Target, ribonuclease P protein component 4 from Pyrococcus furiosus: MAKYNEKKEKKRIAKERIDILFSLAERVFPYSPELAKRYVELALLVQQKAKVKIPRKWKRRYCKKCHAFLVPGINARVRLRQKRMPHIVVKCLECGHIMRYPYIKEIKKRRKEKMEY

Starting nanobody (VHH): EVQLVESGGGLVQPGGSLRLSCAASGFTFSSYWMSWVRQAPGKGLEWVATILLNPKYKYYVDSVKGRFTISRDNAKKSLYLQMNSLRAEDTAVYYCARIEIRGLYDWLEPLKYHRGQGTLVTVSS

Structure prediction before any mutation:
Amino acid sequence: MAKYNEKKEKKRIAKERIDILFSLAERVFPYSPELAKRYVELALLVQQKAKVKIPRKWKRRYCKKCHAFLVPGINARVRLRQKRMPHIVVKCLECGHIMRYPYIKEIKKRRKEKMEY
Amino acid sequence: EVQLVESGGGLVQPGGSLRLSCAASGFTFSSYWMSWVRQAPGKGLEWVATILLNPKYKYYVDSVKGRFTISRDNAKKSLYLQMNSLRAEDTAVYYCARIEIRGLYDWLEPLKYHRGQGTLVTVSS
């Protein structure tokens, strides 16, 4: 009981620290993409030590290869592919790495929101 | 009223150079990310380059890397594009564009620009 609650609490704290670090990365990016990258690297270190998942909000906001914080349309180019399965292709402009993400649920949600307006 | 006025376009031979300028007014220039975008005859709008608030940080489309240099002078409220080693495929109307920082975080939403009327660059023998 107490050991289980301590492990659960440590993971909760780690997730909060990760969210704070990514939020800092987002805030400082316009002034220093280099500093934003250092905040991403710190967040990944917290994730590794606490063995938690990066929150879904942030998992697509950094380059998996060079760890740059990614801002769509600025240092990341985003394309939508709809061949066999809808997915998003993200190219990091800092290092050239290409990432692919399945995106069917978010595409459907976005289409619903535009139809309501 | 926000205004962006581009200048410096013209006719140039392949391999030549041009320097585009953009005079900004009606907003706090130093608070905005700025871009050059272009539209070739019969084609859509293409992103060329972006400069952040700190002018040290610059990004380019692959086709212009090593040939074009974006820069800004916040004191003069001016944006520049130095274009060297020009090619026929660089022929386009070039627009100075202000990027709206709010709303940049939607992965599927295109960037929103406020742009001027443009300046024509023709690269031809």
């Amino acid at each position: 009981m107490a050991k289980y609650n301590e492990k659960k609490e440590k993971k909760r704290i780690a997730k909060e620290r990760i969210d704070i670090l990514f939020s800092l990365a987002e805030r400082v990016f316009p002034y220093s993409p280099e500093l934003a990258k250092r905040y991403v690297e710190l967040a990944l270190l917290v994730q590794q030590k606490a063995k938690v998942k990066i929150p879904r909000k942030w998992k697509r906001r950094y380059c998996k290869k060079c760890h740059a914080f990614l801002v769509p349309g600025i240092n990341a180019r985003v394309r939508l592919r709809q061949k066999r399965m809808p997915h998003i292709v993200v190219k990091c402009l800092e290092c050239g790495h290409i990432m692919r993400y399945p995106y069917i649920k978010e595409i459907k949600k976005r289409r619903k929101e535009k139809m309501e307006y | 009223e926000v205004q962006l006025v581009e200048s410096g376009g013209g006719l140039v031979q392949p391999g030549g150079s041009l320097r585009l300028s953009c005079a900004a007014s009606g907003f706090t220039f130093s608070s905005y990310w700025m871009s050059w975008v272009r539209q070739a005859p019969g084609k859509g709008l293409e992103w060329v380059a972006t400069i952040l608030l700190n002018p040290k940080y610059k990004y380019y489309v692959d086709s212009v890397k090593g040939r074009f240099t974006i820069s800004r002078d916040n004191a003069k409220k001016s944006l520049y594009l130095q274009m060297n080693s020009l090619r026929a495929e660089d022929t386009a109307v070039y627009y100075c564009a202000r990027i709206e920082i709010r709303g940049l975080y939607d992965w599927l939403e295109p960037l929103k620009y406020h742009r001027g009327q443009g300046t024509l660059v023709t690269v031809s023998s």

The site included a helical stretch of the target around F29, P30 and Y31, a loop running from V71 to N75, and a neighboring surface carrying V78, V90, K91, L93 and E94. In the starting model, the binder's CDR1 and CDR2 met the helical stretch and the loop, CDR3 reached across to target R60, P72 and V78, and framework residues lay against target K91 and L93. Numbering is sequential along each chain and follows no antibody scheme.

All structures and outcomes here were computed from models of the interface, and none was measured. Each variant was built on, and compared with, the best design so far, called the incumbent.

W107Y, in CDR3, left computed binding about level. The tyrosine covered the same target residues as the tryptophan (R60, P72, V78 and V90) and added a hydrogen bond to the R60 backbone. Either aromatic ring seemed able to serve this largely nonpolar patch, and the starting design remained the incumbent.

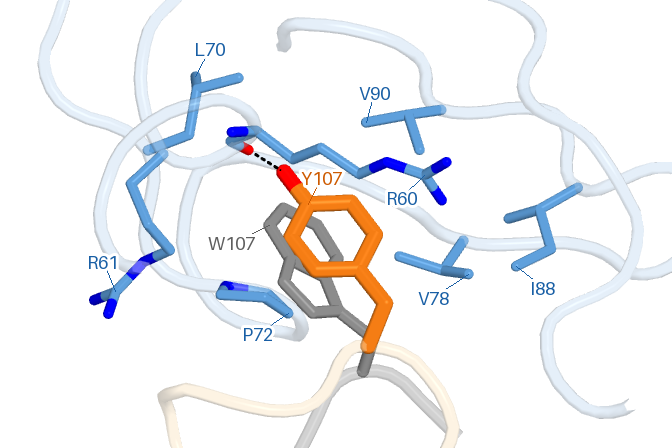
W107Y beside target R60, P72, V78 and V90, with the old side chain in gray, the new one in orange and target residues in blue. The close-ups each come from a single predicted structure, whose polar contacts are dashed; the text follows the consensus of the predictions, so the two can differ.

W33V in CDR1, together with L53V in CDR2, outperformed the incumbent in silico by a wide margin. The tryptophan had spanned target F29, P30, V71 and I74, whereas V33 touched only P30. Binder V53 still lay against target P30 and Y31 and gained a backbone-to-backbone hydrogen bond with P30, while its neighbor N54 formed hydrogen bonds to the backbones of both. The smaller side chains plausibly let CDR2 settle against the target's main chain, though neither change could be credited alone. Both were carried forward.

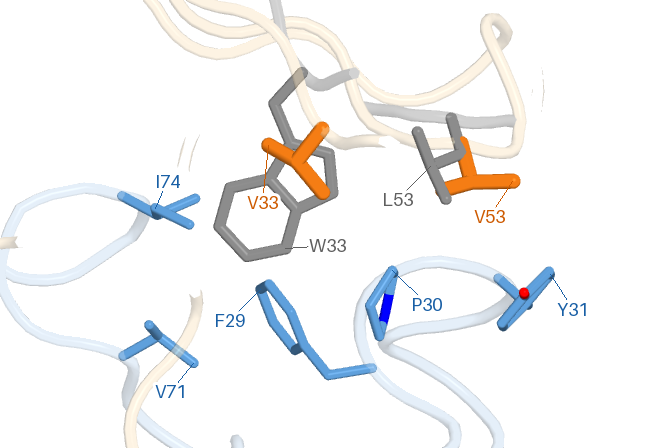
W33V and L53V with target F29, P30, Y31, V71 and I74.

The CDR3 pair L104M and L108G made no appreciable difference to predicted binding. Binder L104 had only grazed target K57 and R61, and M104 hydrogen-bonded to R61 through its backbone. The glycine gave up the leucine's packing on target L80 and Y103. Nearby, binder D106 gained a salt bridge to target K109 but also approached the like-charged target E106. Gains and losses may have canceled, and neither change was kept.

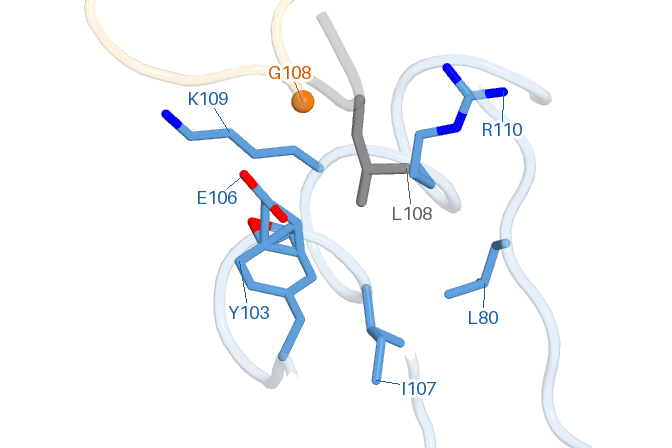
L108G among target L80, Y103, E106, K109 and R110.

Combining V33W in CDR1 with L104M was predicted to weaken binding. The tryptophan regained target F29, V71 and I74, but binder I101 lost its contact with I74, and M104 merely brushed target R61. Since L104M had also appeared in a neutral pair, the bulk at position 33 was the likelier cause, perhaps through competition with CDR3 for the same surface. The incumbent stood.

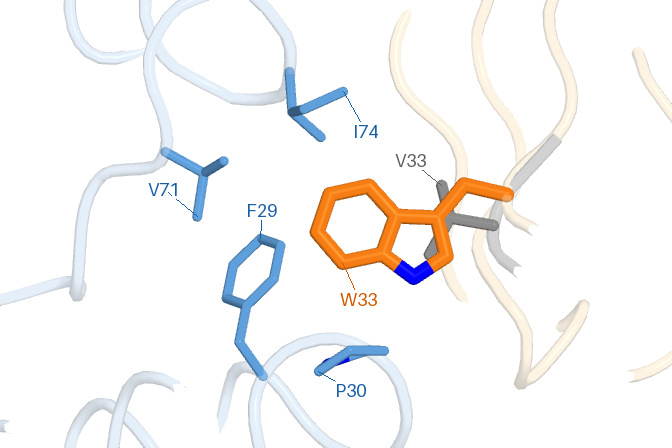
V33W facing target F29, P30, V71 and I74.

With D106E in CDR3, computed binding stayed roughly where it was. The aspartate had made only glancing contact with target Y103, and the longer glutamate found no steady partner. The binder shifted, with its I99 gaining target I74 and its W107 losing target R60 and V90. An acid so loosely engaged probably had little to gain from extra length, and D106 was retained.

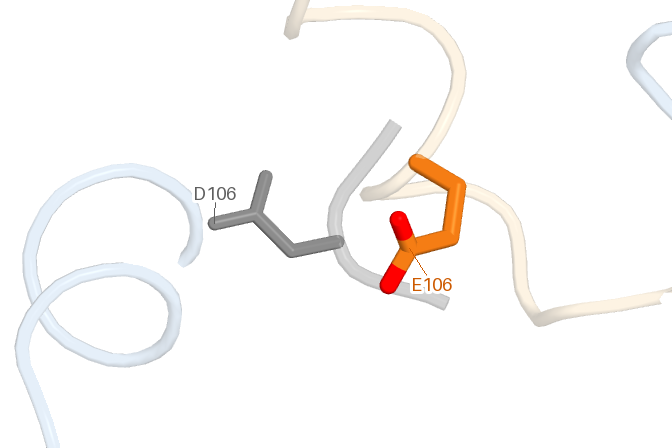
D106E, with the old binder laid onto the new pose and no target residue close enough to be drawn.

I101Y, also in CDR3, was predicted to strengthen binding. The isoleucine had rested on target F29, P30, V71 and I74. Tyrosine preserved all of that and reached target E26 as well, packing against it and hydrogen-bonding to its backbone. This looked like a good chemical match, with a ring for the hydrophobic patch and a hydroxyl for the polar backbone at its edge. The variant became the incumbent.

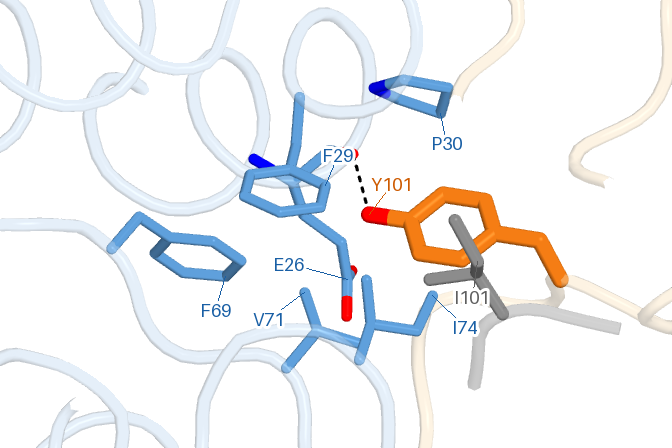
I101Y with target E26, F29, P30, V71 and I74.

Computed binding went down with L52I in CDR2. Leucine had contacted target F29, P30 and P33, and its isomer no longer reached F29. Framework W47 of the binder also came away from target L93. Isoleucine branches closer to the backbone, so the result suggested that shape mattered here even at equal size and similar hydrophobicity. L52 stayed.

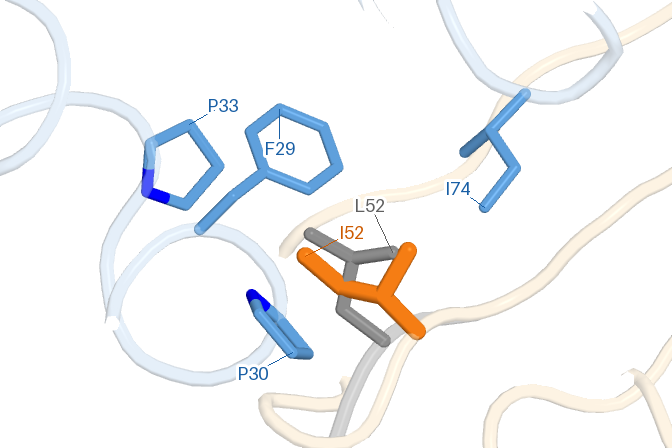
L52I next to target F29, P30, P33 and I74.

A variant carrying I99F and Y101F, both in CDR3, underperformed in silico. Binder F99 lay against target G73 and I74, where isoleucine had hardly made contact. F101, however, lacked the hydrogen bond to target E26 and lost the packing on E26, F29 and P30, keeping V71 and I74 as the pose shifted. The missing hydroxyl, the added bulk at 99 or both could have been responsible, and the pair was dropped.

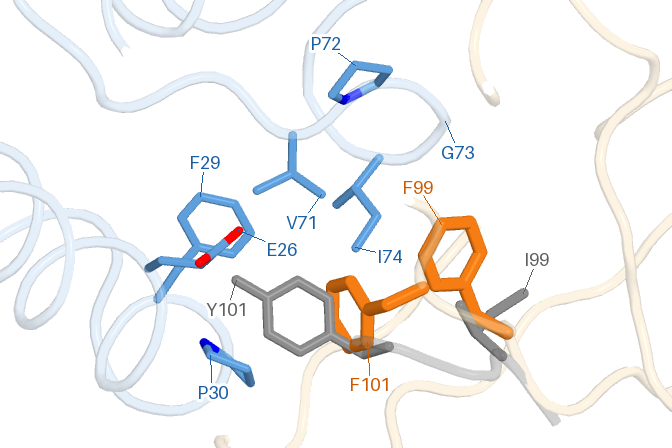
Y101F and I99F with target E26, F29, P30, V71, G73 and I74.

I99V with G103M, again in CDR3, was predicted to destabilize the complex. Valine skimmed target I74 much as isoleucine had, and methionine packed against target E26, which the glycine had scarcely reached. Although new hydrogen bonds appeared elsewhere in CDR3, binder Y101 lost target F29. A disturbed seat for that tyrosine was one possible explanation, and the incumbent was unchanged.

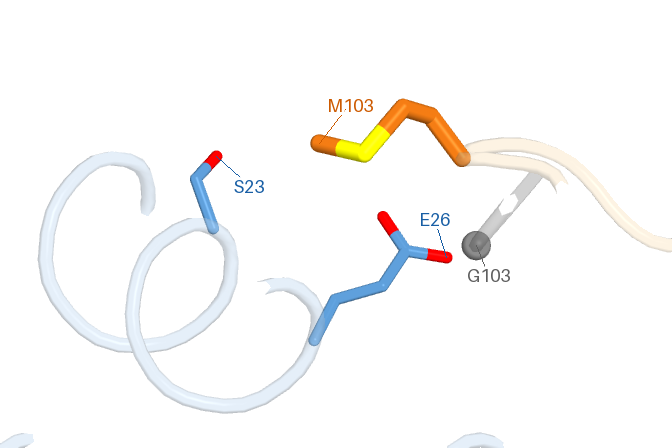
G103M near target S23 and E26.

For the CDR3 changes I99L and L104P, computed binding probably went down, though the result was uncertain. Both residues made firmer contact than their predecessors, L99 with target I74 and P104 with target E26 and W58. Meanwhile, binder Y101 lost target F29, and binder W107 traded target R60 and P72 for E106 and I107. Proline restricts the backbone and may have reshaped the loop, but its effect could not be separated from that of I99L. Neither was adopted.

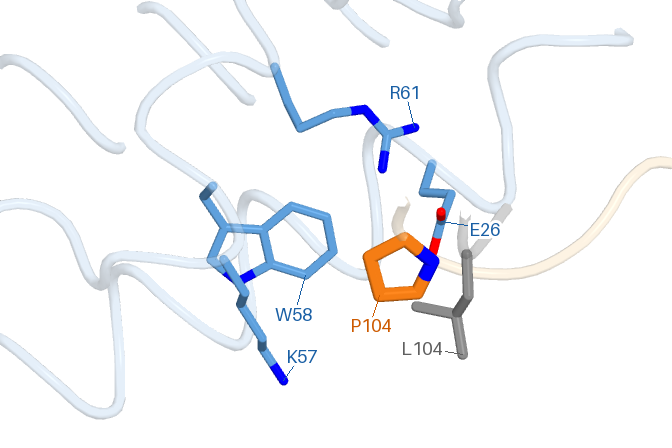
L104P with target E26, K57, W58 and R61.

Y59V, in CDR2, was predicted to weaken binding sharply. The tyrosine had stretched across target I74, N75, L93 and E94 and hydrogen-bonded to E94, while valine barely reached I74 and L93. The salt bridge from binder D62 to target K91 disappeared too, as did the contact of binder Y101 with target I74. A short side chain with no polar tip apparently could not bridge these two target loops, so Y59 was kept.

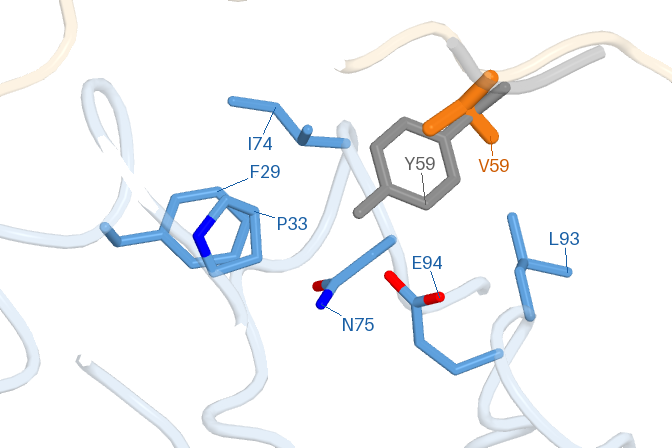
Y59V opposite target I74, N75, L93 and E94.

The CDR2 change L52W underperformed the incumbent by a large margin in silico. Tryptophan retained the leucine's contacts with target F29, P30 and P33, adding I74 and a hydrogen bond to the F29 backbone. Yet the pose moved, and binder N54 lost its hydrogen bonds to target P30 and Y31. The large ring seemed to win its own contacts at the expense of the surrounding fit. As with L52I, binder W47 left target L93, and leucine was again retained.

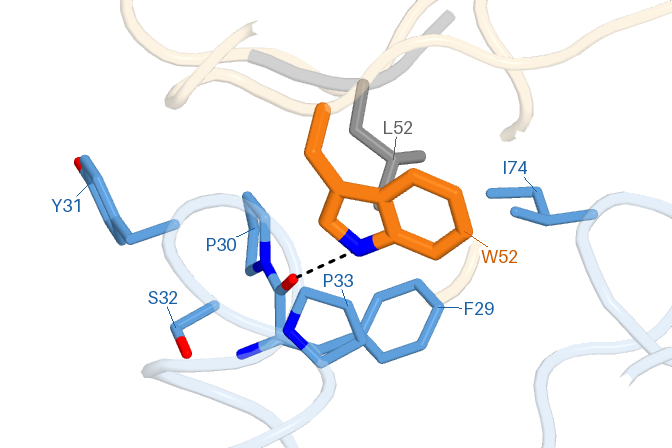
L52W alongside target F29, P30, Y31, P33 and I74.

N54G in CDR2 plus L108G in CDR3 performed about as well as the incumbent in silico. Binder G54 preserved the main-chain hydrogen bond with target P30, which needs no side chain, but lost the asparagine's contacts with target Y31. G108 let go of target L80, E106 and R110. Fresh contacts, including binder Y57 on target Y31, may have compensated. Neither side chain appeared essential, but the variant was not carried forward.

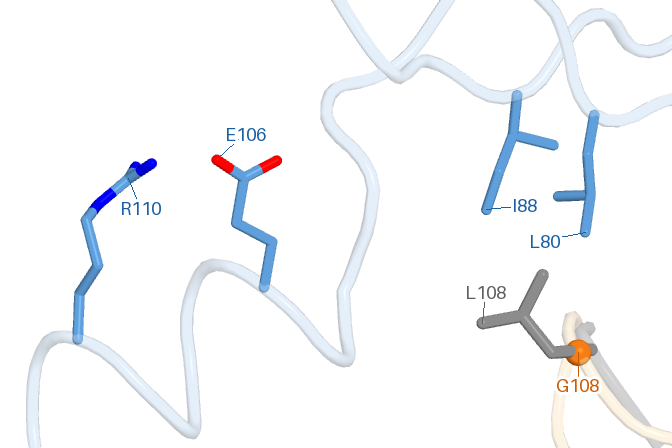
L108G with target L80, I88, E106 and R110.

Computed binding fell when V53F in CDR2 was paired with L108V in CDR3. Phenylalanine made the same contacts with target P30 and Y31 as valine, but binder N54 lost its hydrogen bonds to both, including the P30 bond that even glycine had preserved. V108 exchanged target L80 for K109 while staying on E106 and R110. Because position 108 had tolerated glycine in other pairs, crowding at 53 was the more plausible cause. The incumbent held.

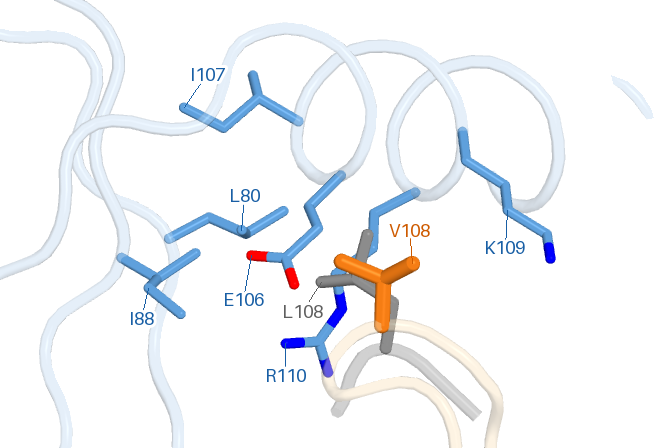
L108V among target L80, E106, K109 and R110.

G103E and L111M, both in CDR3, were predicted to stabilize the complex slightly. The glutamate packed against target E26, where glycine had barely made contact, but this brought two negative charges close together. The methionine only grazed target V71 and I74, whereas leucine had rested on G73 and I74. Elsewhere, binder L104 gained target R61 and binder L108 lost target L80. These contacts did not readily explain the small gain, but both changes entered the incumbent.

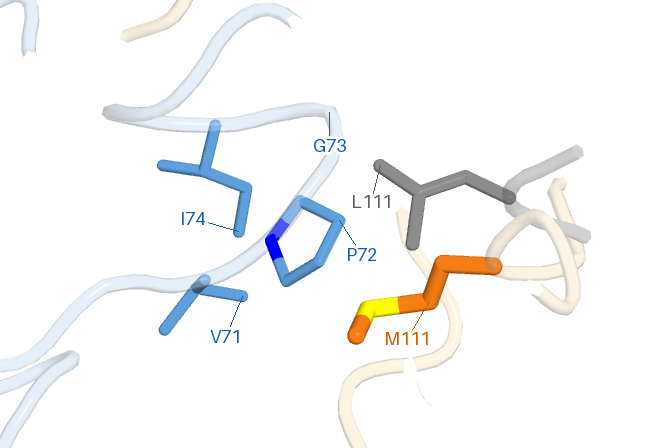
L111M beside target V71, P72, G73 and I74.

That last incumbent was the best design overall. It carried W33V, L53V, I101Y, G103E and L111M, far outperformed the starting nanobody in silico, and had a confidently predicted interface.

Final sequence: EVQLVESGGGLVQPGGSLRLSCAASGFTFSSYVMSWVRQAPGKGLEWVATILVNPKYKYYVDSVKGRFTISRDNAKKSLYLQMNSLRAEDTAVYYCARIEYRELYDWLEPMKYHRGQGTLVTVSS

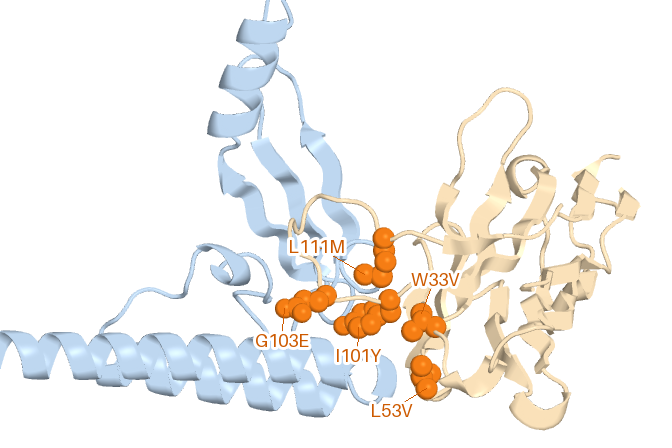
The whole final complex, with the target in pale blue, the binder in pale orange and the side chains that differ from the start as orange spheres.

Overall, the predictions favored a binder whose CDR2 could hydrogen-bond to the target backbone around P30 and Y31. That fit went with compact valines at binder positions 33 and 53 and with leucine at 52, which did better than either isoleucine or tryptophan. They also favored tyrosines that combined packing with a hydrogen bond: binder Y59 across target I74, N75, L93 and E94, and binder Y101 on target F29, P30, V71 and I74, reaching the E26 backbone. An aromatic at binder position 107, tryptophan or tyrosine, covered target R60, P72, V78 and V90, while framework W47 and D62 met target L93 and K91, respectively. Binder positions 106 and 108 looked tolerant of the changes tried, and E103 with M111 offered only a slight joint advantage.

The predictions disfavored shortening binder Y59 to valine, variants with bulky aromatics at 33, 52 or 53, and CDR3 combinations that pulled residue 101 off target F29, all of which also replaced binder I99. Against this target, a side chain that gained contacts of its own often lowered computed binding when its neighbors lost theirs.